# Design review: an antibody Fv against the NitFhit HIT domain

The target is the HIT domain of NitFhit, the nitrilase and fragile histidine triad fusion protein of Caenorhabditis elegans.

Target sequence: GGLKFARFNIPADHIFYSTPHSFVFVNLKPVTDGHVLVSPKRVVPRLTDLTDAETADLFIVAKKVQAMLEKHHNVTSTTICVQDGKDAGQTVPHVHIHILPRRAGDFGD

Starting Fv, numbered sequentially along each chain: VH: QVQLQQSGPRLVRPSQTLSLTCAISGDSVNKFMTVWSWIRQSPSRGLEWLGRTSSSRYVKNKYAVSVESRITVNPDTSRNQFTLQLNSVTPEDTALYYCARSNAWQVFSLTFDYWGQGTLVTVSS VL: QSALTQPASVSGSPGQSITISCTGTSSDIDDINVFHWYQQHPDKAPKVLLYEDIERPSGVSSRFSGSKSGNTASLTISGLQAEDQADYHCQSLDDDARVVFGGGTKLTVL

Backbone model:
């Protein structure tokens, strides 16, 4: 029991929210703290390959996850990032949104 | 173009501290979600990752179990570099030392896309 | 002390195919283990050959391919050429997000 992220299986205990079109998971081997990913359930490599319904659901889920993580981490800012395509830094060929709660002074400017 | 330029001693005596520096050009040690590692190589052990640091607070410093009691890796913002300090060295620490960059945006792992030139460090009396 | 096991050496003749294996020991998370491969020529730093088990960076020949079955990753080099003579290293993360490398495999082209 899990969901596909490209050719990888994401175990159910790493998935903490889903809708009919999208799921939310933590990194398989987290190098970072508080870094969450939101992905469509359909395995597609490019954001522009999503249907309008999938796109809407994906970003609505990202918004909900942002709100939850800001409350959990007691912060008021979030970085939301999509690296779409290899030249943009996408290493896994499956659409995913990076959600990272932010705090003043959390990197060296 | 990103370049990692290493400097430091070639000979260190047992029980001393090995200190190496990796100067960065074409990039910033403070670049968001960027990870800076030290890796060493010897004929008997092959490549051995020693540890990592980042200027991003999301990326905690992490060290290999084999050296974690003796190692420190830190960024140096003022000089756009990062450093390795390995305390209480023995001849078993003789190796070719590399610095390397990776990207914490990667979902499953860290891939090292840029490496320094390597510094051969001999630990002997 | 690597958590990843590779053969110490392999050899082949030009035009042949060879395979280098890499077996991990982190059984608790085998479903999410991801392996990368580096090629290292003498006196040079390693460079990425394959990432995420099977993906080739731009500029890497399709003669290099990867696969994974369970906790074992494989690098296959088809149409072996003299320039393929090098050391090959596999790499992954362990359960605590520490980087681990295999012991390395020296490929000799005869």
């Amino acid at each position: 029991g899990g969901l596909k992220f490209a050719r990888f299986n994401i175990p159910a205990d790493h998935i903490f929210y889903s809708t009919p079109h999208s799921f939310v998971f933590v990194n398989l081997k987290p190098v970072t703290d508080g870094h969450v990913l939101v992905s469509p359930k359909r395995v597609v490599p490019r954001l522009t390959d999503l249907t309008d319904a999938e796109t809407a659901d994906l970003f609505i889920v990202a918004k909900k996850v942002q709100a939850m993580l800001e409350k959990h981490h007691n912060v008021t800012s979030t970085t939301i990032c999509v690296q779409d395509g290899k030249d943009a830094g996408q290493t896994v060929p499956h659409v995913h949104i990076h959600i990272l709660p932010r705090r003043a002074g959390d990197f060296g400017d | 173009q990103v370049q990692l330029q290493q400097s430091g001693p070639r000979l260190v005596r047992p029980s001393q501290t090995l200190s190496l520096t990796c100067a960065i050009s074409g990039d910033s040690v403070n670049k968001f979600m960027t990870v800076w590692s030290w890796i060493r190589q010897s004929p008997s052990r092959g490549l051995e990752w020693l540890g990592r640091t980042s200027s991003s607070r999301y990326v905690k410093n992490k060290y290999a179990v084999s050296v974690e009691s003796r190692i420190t890796v830190n960024p140096d913002t003022s000089r756009n570099q990062f450093t390795l300090q390995l305390n209480s060295v023995t001849p078993e620490d003789t190796a070719l030392y590399y610095c390397a960059r990776s990207n914490a945006w990667q979902v499953f792992s860290l891939t090292f896309d840029y490496w320094g030139q390597g510094t051969l460090v001999t630990v002997s009396s | 002390q690597s958590a990843l096991t590779q053969p110490a050496s392999v050899s082949g003749s030009p035009g042949q195919s060879i395979t280098i294996s890499c077996t991990g020991t982190s059984s608790d998370i085998d479903d999410i283990n991801v392996f990368h491969w580096y090629q290292q020529h003498p006196d040079k730093a390693p460079k990425v050959l394959l990432y995420e088990d099977i993906e080739r960076p731009s500029g890497v020949s399709s003669r290099f391919s990867g696969s994974k079955s369970g906790n074992t990753a494989s690098l296959t080099i088809s149409g072996l050429q003299a320039e393929d003579q090098a050391d090959y290293h596999c790499q992954s993360l362990d359960d605590d997000a520490r980087v681990v490398f295999g012991g390395g495999t020296k490929l000799t082209v005869l």

All structures and binding outcomes described here are computed, and none has been measured.

## 1. Heavy-chain Y58A

Heavy-chain Y58, in CDR-H2, lies against target T32, L100, P101, R102 and D106, hydrogen bonding to several of them. Y58A removes its ring.

The mutant is predicted to bind slightly more tightly than the starting design and becomes the reference. Alanine keeps only a backbone hydrogen bond with target D33. Accommodating the bulky tyrosine may cost more than its contacts return.

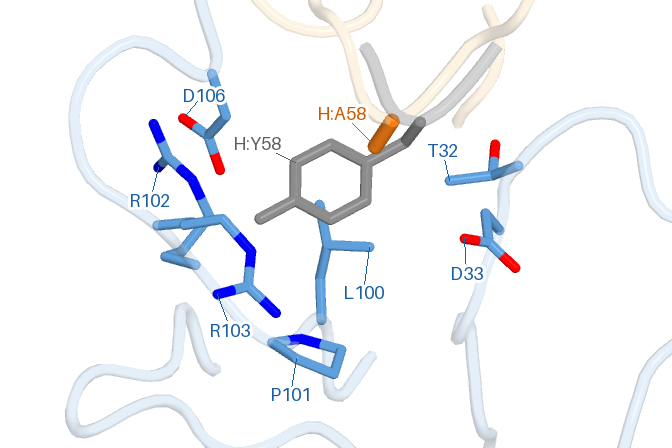
Heavy-chain Y58A, with the old side chain gray, the new one orange, and target residues including D33, L100 and R102 blue. Each close-up shows one of several predicted models, with close polar atoms joined by dashes; the text goes by what most predictions agree on, which may be fewer bonds.

## 2. Heavy-chain F108R and light-chain I29V

Heavy-chain F108, in CDR-H3, contacts target F8, I10 and N27, while light-chain I29, in CDR-L1, grazes target P11, H14 and L28. They become arginine and valine, respectively.

Predicted binding is essentially unchanged, and the reference stays. Arginine retains only target F8, and valine makes no lasting contact. New contacts elsewhere, including heavy-chain F32 with target T79, may offset the losses.

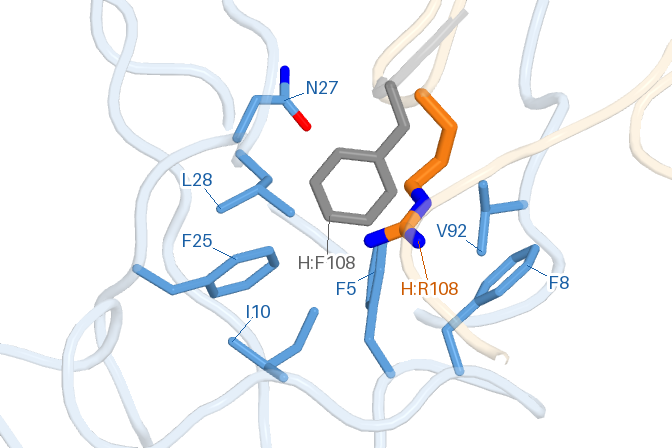
Heavy-chain F108R beside target F5, F8, I10 and N27.

## 3. Heavy-chain F32W

F32W enlarges a heavy-chain CDR-H1 ring that rests on target L100, R102 and F107.

This mutant underperforms in silico and is dropped. Tryptophan trades target F107 for T79, G108 and D109, while CDR-H2 loses backbone hydrogen bonds to target D106 and G108. The larger ring plausibly disturbs that neighboring backbone pairing.

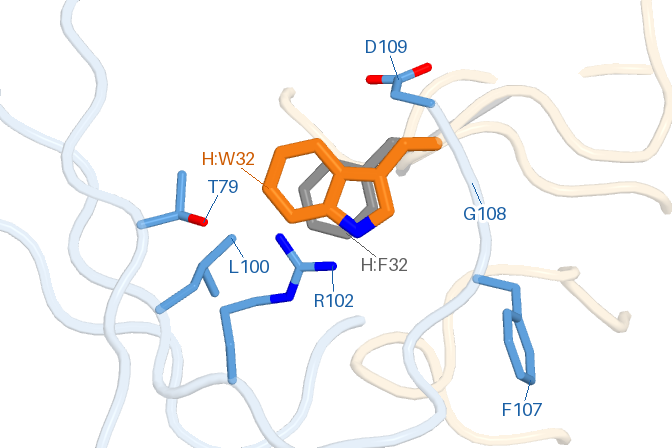
Heavy-chain F32W with target T79, L100, R102 and F107.

## 4. Heavy-chain W105L

Leucine replaces heavy-chain W105, a CDR-H3 residue touching target H35, C81, Q83 and H98.

The mutant matches the reference in silico and is not kept. Leucine still reaches target Q83 and H98, suggesting that a smaller hydrophobic side chain can stand in for the indole.

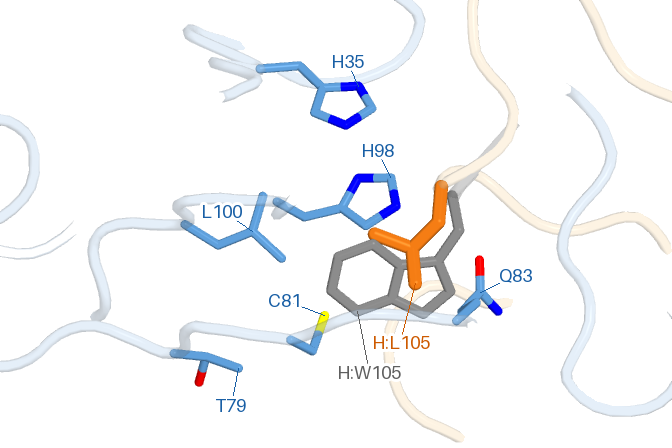
Heavy-chain W105L among target H35, C81, Q83 and H98.

## 5. Light-chain A97Y

Light-chain A97, in CDR-L3, sets its methyl group against target V31. A97Y puts a large aromatic ring there.

The mutant is predicted to bind more weakly, so alanine stays. Tyrosine contacts target K29 and P30 and hydrogen bonds to the L28 backbone. However, heavy-chain R52 loses target V31, and heavy-chain F108 loses target I10 and N27. The ring seems to gain its contacts at its neighbors' expense.

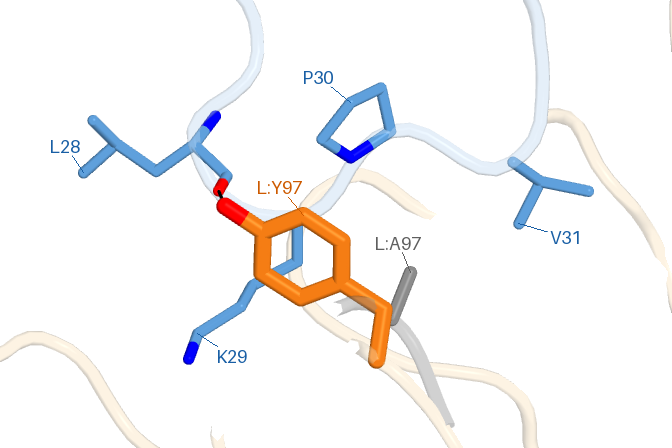
Light-chain A97Y along target L28, K29, P30 and V31.

## 6. Light-chain A97N

The same light-chain alanine, beside target V31, now becomes the polar asparagine.

In silico, this replacement slightly underperforms and is set aside. Asparagine only brushes target K29, and the same heavy-chain R52 and F108 contacts disappear. Since chemically different replacements share these losses, alanine's small size is probably what suits the site.

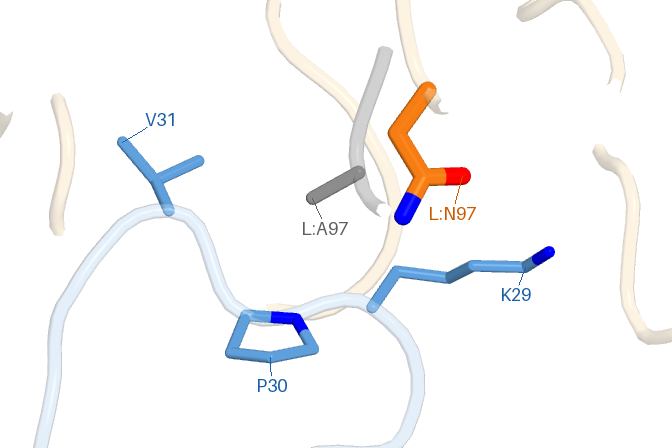
Light-chain A97N near target K29, P30 and V31.

## 7. Heavy-chain R57Y

Heavy-chain R57, in CDR-H2, hydrogen bonds to the backbone of target G105 and D106 and leans on D106. R57Y exchanges its charge for a ring.

No clear change in binding is predicted, and arginine remains. Tyrosine touches target D106 and R103, hydrogen bonding to the latter, in what looks like an even trade.

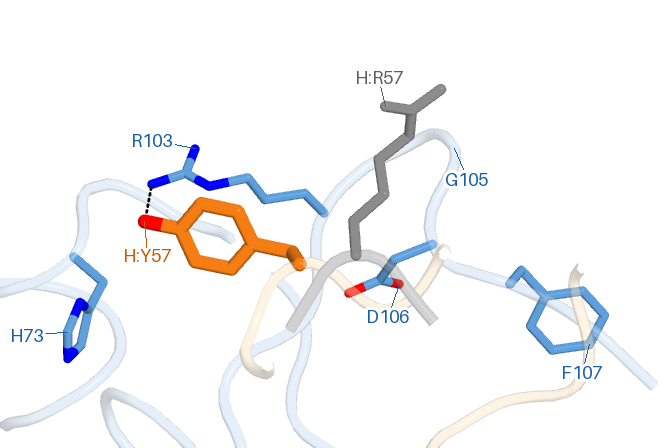
Heavy-chain R57Y with target R103, G105 and D106.

## 8. Heavy-chain V59I

Heavy-chain V59, in CDR-H2, only just reaches target V31 and T32. V59I lengthens it by a carbon.

The mutant slightly outperforms the reference in silico and takes its place. Isoleucine settles against target T32, and heavy-chain W105 gains target L100. The extra carbon probably fills a small gap while preserving the branched shape.

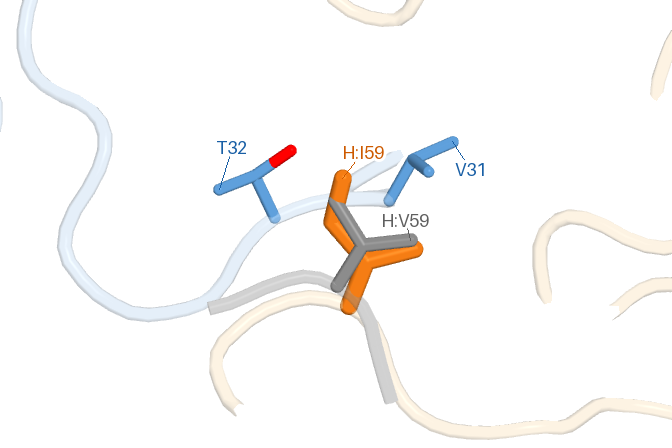
Heavy-chain V59I next to target V31 and T32.

## 9. Light-chain E52M

Methionine replaces light-chain E52, a CDR-L2 residue that touches and hydrogen bonds to target T91 and has a backbone hydrogen bond to target R7.

Slightly tighter binding is predicted, and E52M is carried forward. Methionine keeps the bond to target R7 and leaves T91 for F8. A flexible nonpolar side chain suits an aromatic neighbor, though that gain may do little more than repay the lost hydrogen bond.

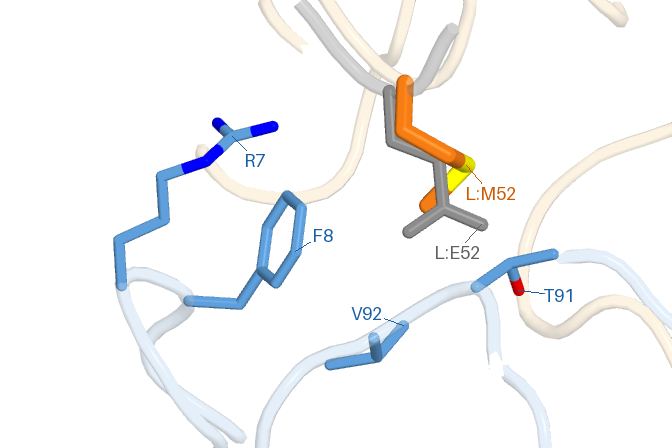
Light-chain E52M amid target R7, F8 and T91.

## 10. Heavy-chain S56D and A58I

Both replacements fall in heavy-chain CDR-H2, where S56 touches target F107 and A58 pairs with the backbone of target D33.

Together they perform about as well as the reference in silico, which is retained. Aspartate forms a salt bridge with target R102, and isoleucine contacts target T32, D33, L100 and R102. Meanwhile, heavy-chain F32 loses target L100 and heavy-chain I59 loses target T32, so the new isoleucine may largely take over surface already covered.

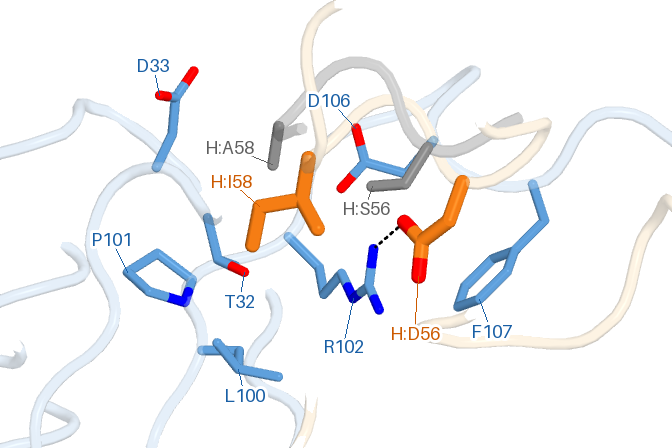
Heavy-chain S56D and A58I with target T32, D33, L100 and R102.

## 11. Heavy-chain S56D and light-chain I29V

Heavy-chain S56D, beside target F107, is now paired with light-chain I29V, at a position lacking persistent target contact.

This pair is predicted to bind slightly more tightly, and both enter the reference. Aspartate bridges to target R102 despite the like charge of nearby target D106. Valine stays off the target, but light-chain D31 gains a hydrogen bond to target N9, and heavy-chain F108 reaches target F25. The salt bridge, a shift in CDR-L1 or both could be responsible.

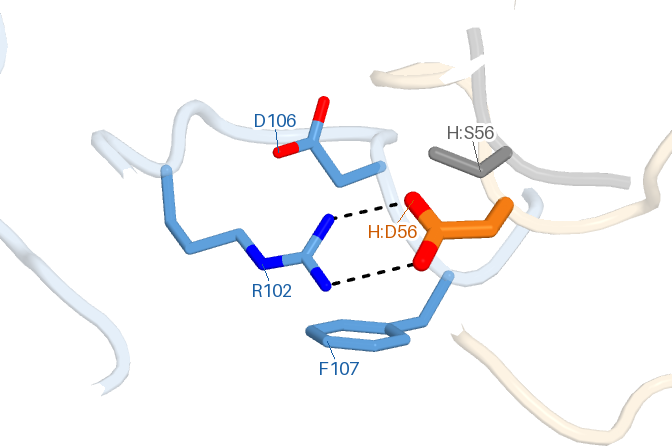
Heavy-chain S56D near target R102, D106 and F107.

## 12. Heavy-chain A58I and W105L

Heavy-chain A58, bonded to the target D33 backbone, becomes isoleucine. Heavy-chain W105, against target C81, Q83, H98 and L100, becomes leucine.

The combination outperforms slightly in silico and is the new reference. Isoleucine keeps the backbone bond and covers target T32, D33 and L100. Leucine holds target C81, Q83 and H98, while heavy-chain F32 gains target T79 and C81. Neither replacement helps in its earlier setting, so the benefit may come from repacking them together on this background.

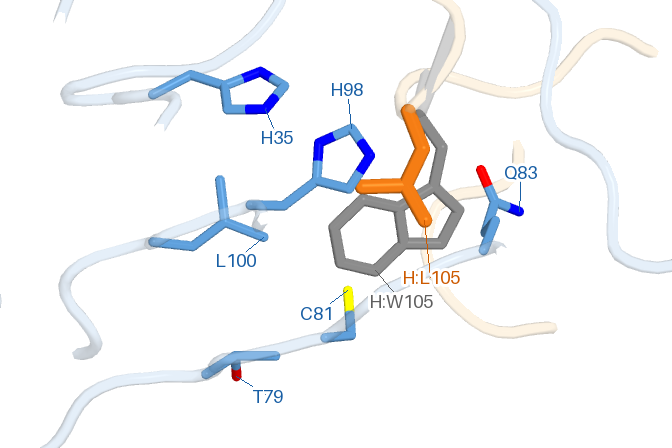
Heavy-chain W105L with target C81, Q83, H98 and L100.

## 13. Heavy-chain I58S and light-chain M52E

Heavy-chain I58S puts a small polar residue where isoleucine meets target T32, D33 and L100. Light-chain M52E restores glutamate where methionine meets target R7 and F8.

Computed binding stays level, and neither is adopted. Serine hydrogen bonds to target T32 and R102, and glutamate recovers target T91. These polar contacts may compensate for the lost nonpolar ones.

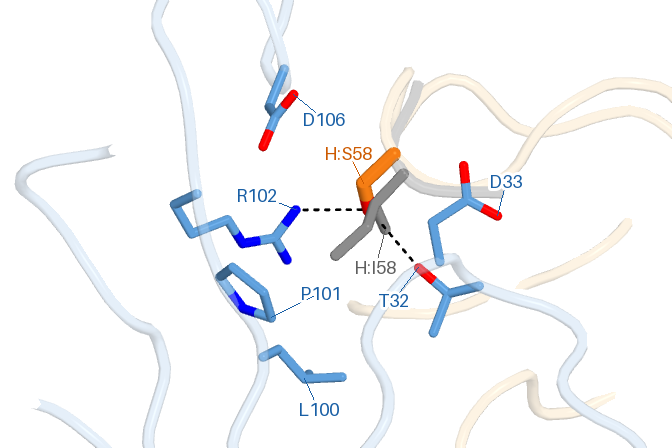
Heavy-chain I58S beside target T32, D33 and R102.

## 14. Heavy-chain V107P and light-chain M52E

Proline replaces heavy-chain V107, which touches target F5 and L37 from CDR-H3. Light-chain M52, beside target R7 and F8, again becomes glutamate.

The mutant roughly ties in silico, leaving the reference in place. Proline keeps valine's partners and adds target V92, while glutamate returns to target T91. CDR-H3 appears to tolerate a constrained backbone here.

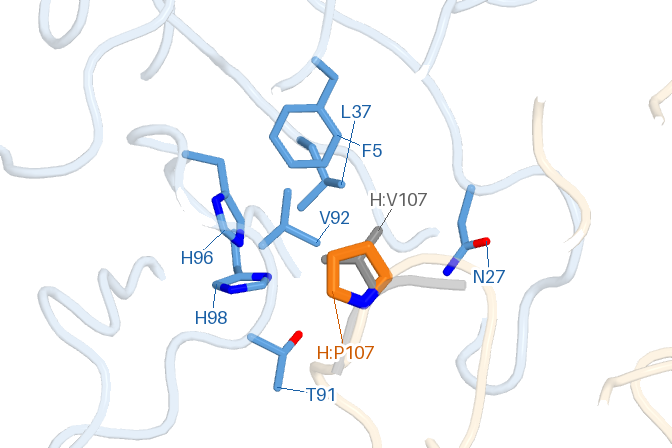
Heavy-chain V107P among target F5, L37 and V92.

## 15. Light-chain M52E

Light-chain M52E now comes alone, removing the methionine that contacts target R7 and F8.

It is predicted to bind about equally well, so methionine stays. Glutamate keeps the backbone bond to target R7 and hydrogen bonds to target T91. Methionine's earlier edge therefore seems marginal or dependent on the surrounding sequence.

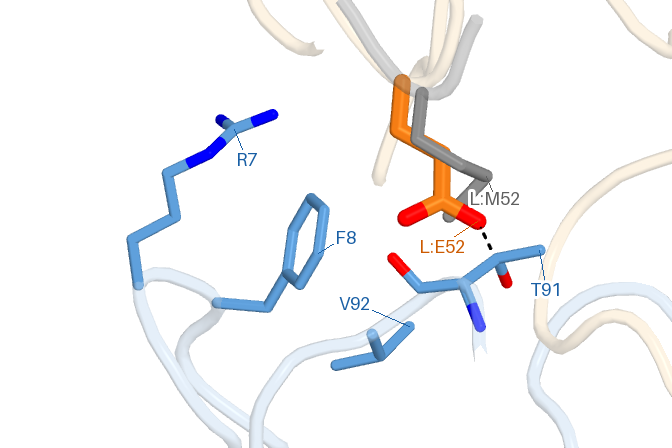
Light-chain M52E with target R7, F8 and T91.

## 16. Light-chain D31S

Light-chain D31, in CDR-L1, has no stable target partner in the current reference. D31S removes its charge.

Modelled binding hardly moves, and the replacement is not kept. Serine merely skims target K29, so this position probably contributes little here.

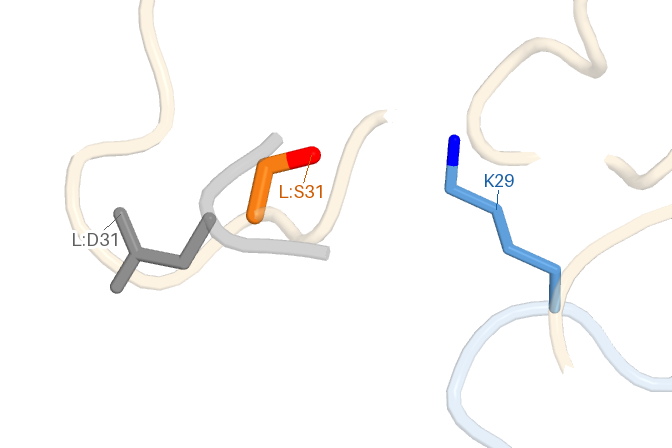
Light-chain D31S near target K29.

## The best design and what the target favors

Mutant 12 is the best overall. It carries heavy-chain S56D, Y58I, V59I and W105L with light-chain I29V and E52M. Although each accepted step is slight, it is predicted to bind far more tightly than the starting design, and its interface is modelled with confidence.

Final sequence: VH: QVQLQQSGPRLVRPSQTLSLTCAISGDSVNKFMTVWSWIRQSPSRGLEWLGRTSSDRIIKNKYAVSVESRITVNPDTSRNQFTLQLNSVTPEDTALYYCARSNALQVFSLTFDYWGQGTLVTVSS VL: QSALTQPASVSGSPGQSITISCTGTSSDVDDINVFHWYQQHPDKAPKVLLYMDIERPSGVSSRFSGSKSGNTASLTISGLQAEDQADYHCQSLDDDARVVFGGGTKLTVL

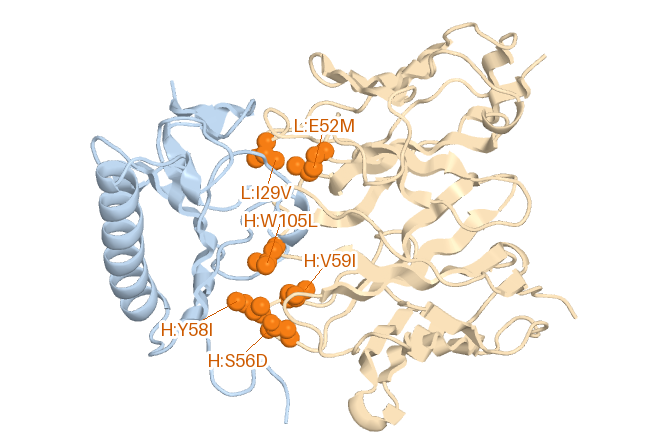
The final complex, with the target pale blue, the binder pale orange and side chains that differ from the start as orange spheres.

The predictions favor a largely hydrophobic heavy-chain CDR-H3, with L105 against target C81, Q83 and H98, V107 against target F5 and L37, and F108 among target F5, F8, I10 and L28. Large rings do not appear essential: leucine serves at 105, and a double mutant with arginine at 108 holds level.

In heavy-chain CDR-H2, they favor backbone pairing of positions 57 and 58 with target D106 and D33, a side chain smaller than tyrosine at 58, and isoleucine at 59 to reach target T32. The best model also matches charges: heavy-chain D56 and K60 meet target R102 and D33, and light-chain D53, E55 and D95 meet target R7, K86 and K29, although no mutant isolates these salt bridges. Light-chain position 52 accepts methionine or glutamate, both keeping the backbone bond to target R7.

The predictions disfavor enlarging heavy-chain F32 to tryptophan or light-chain A97 to tyrosine or asparagine. At these sites, added bulk comes with lost contacts for neighboring residues, so phenylalanine and alanine remain the favored choices.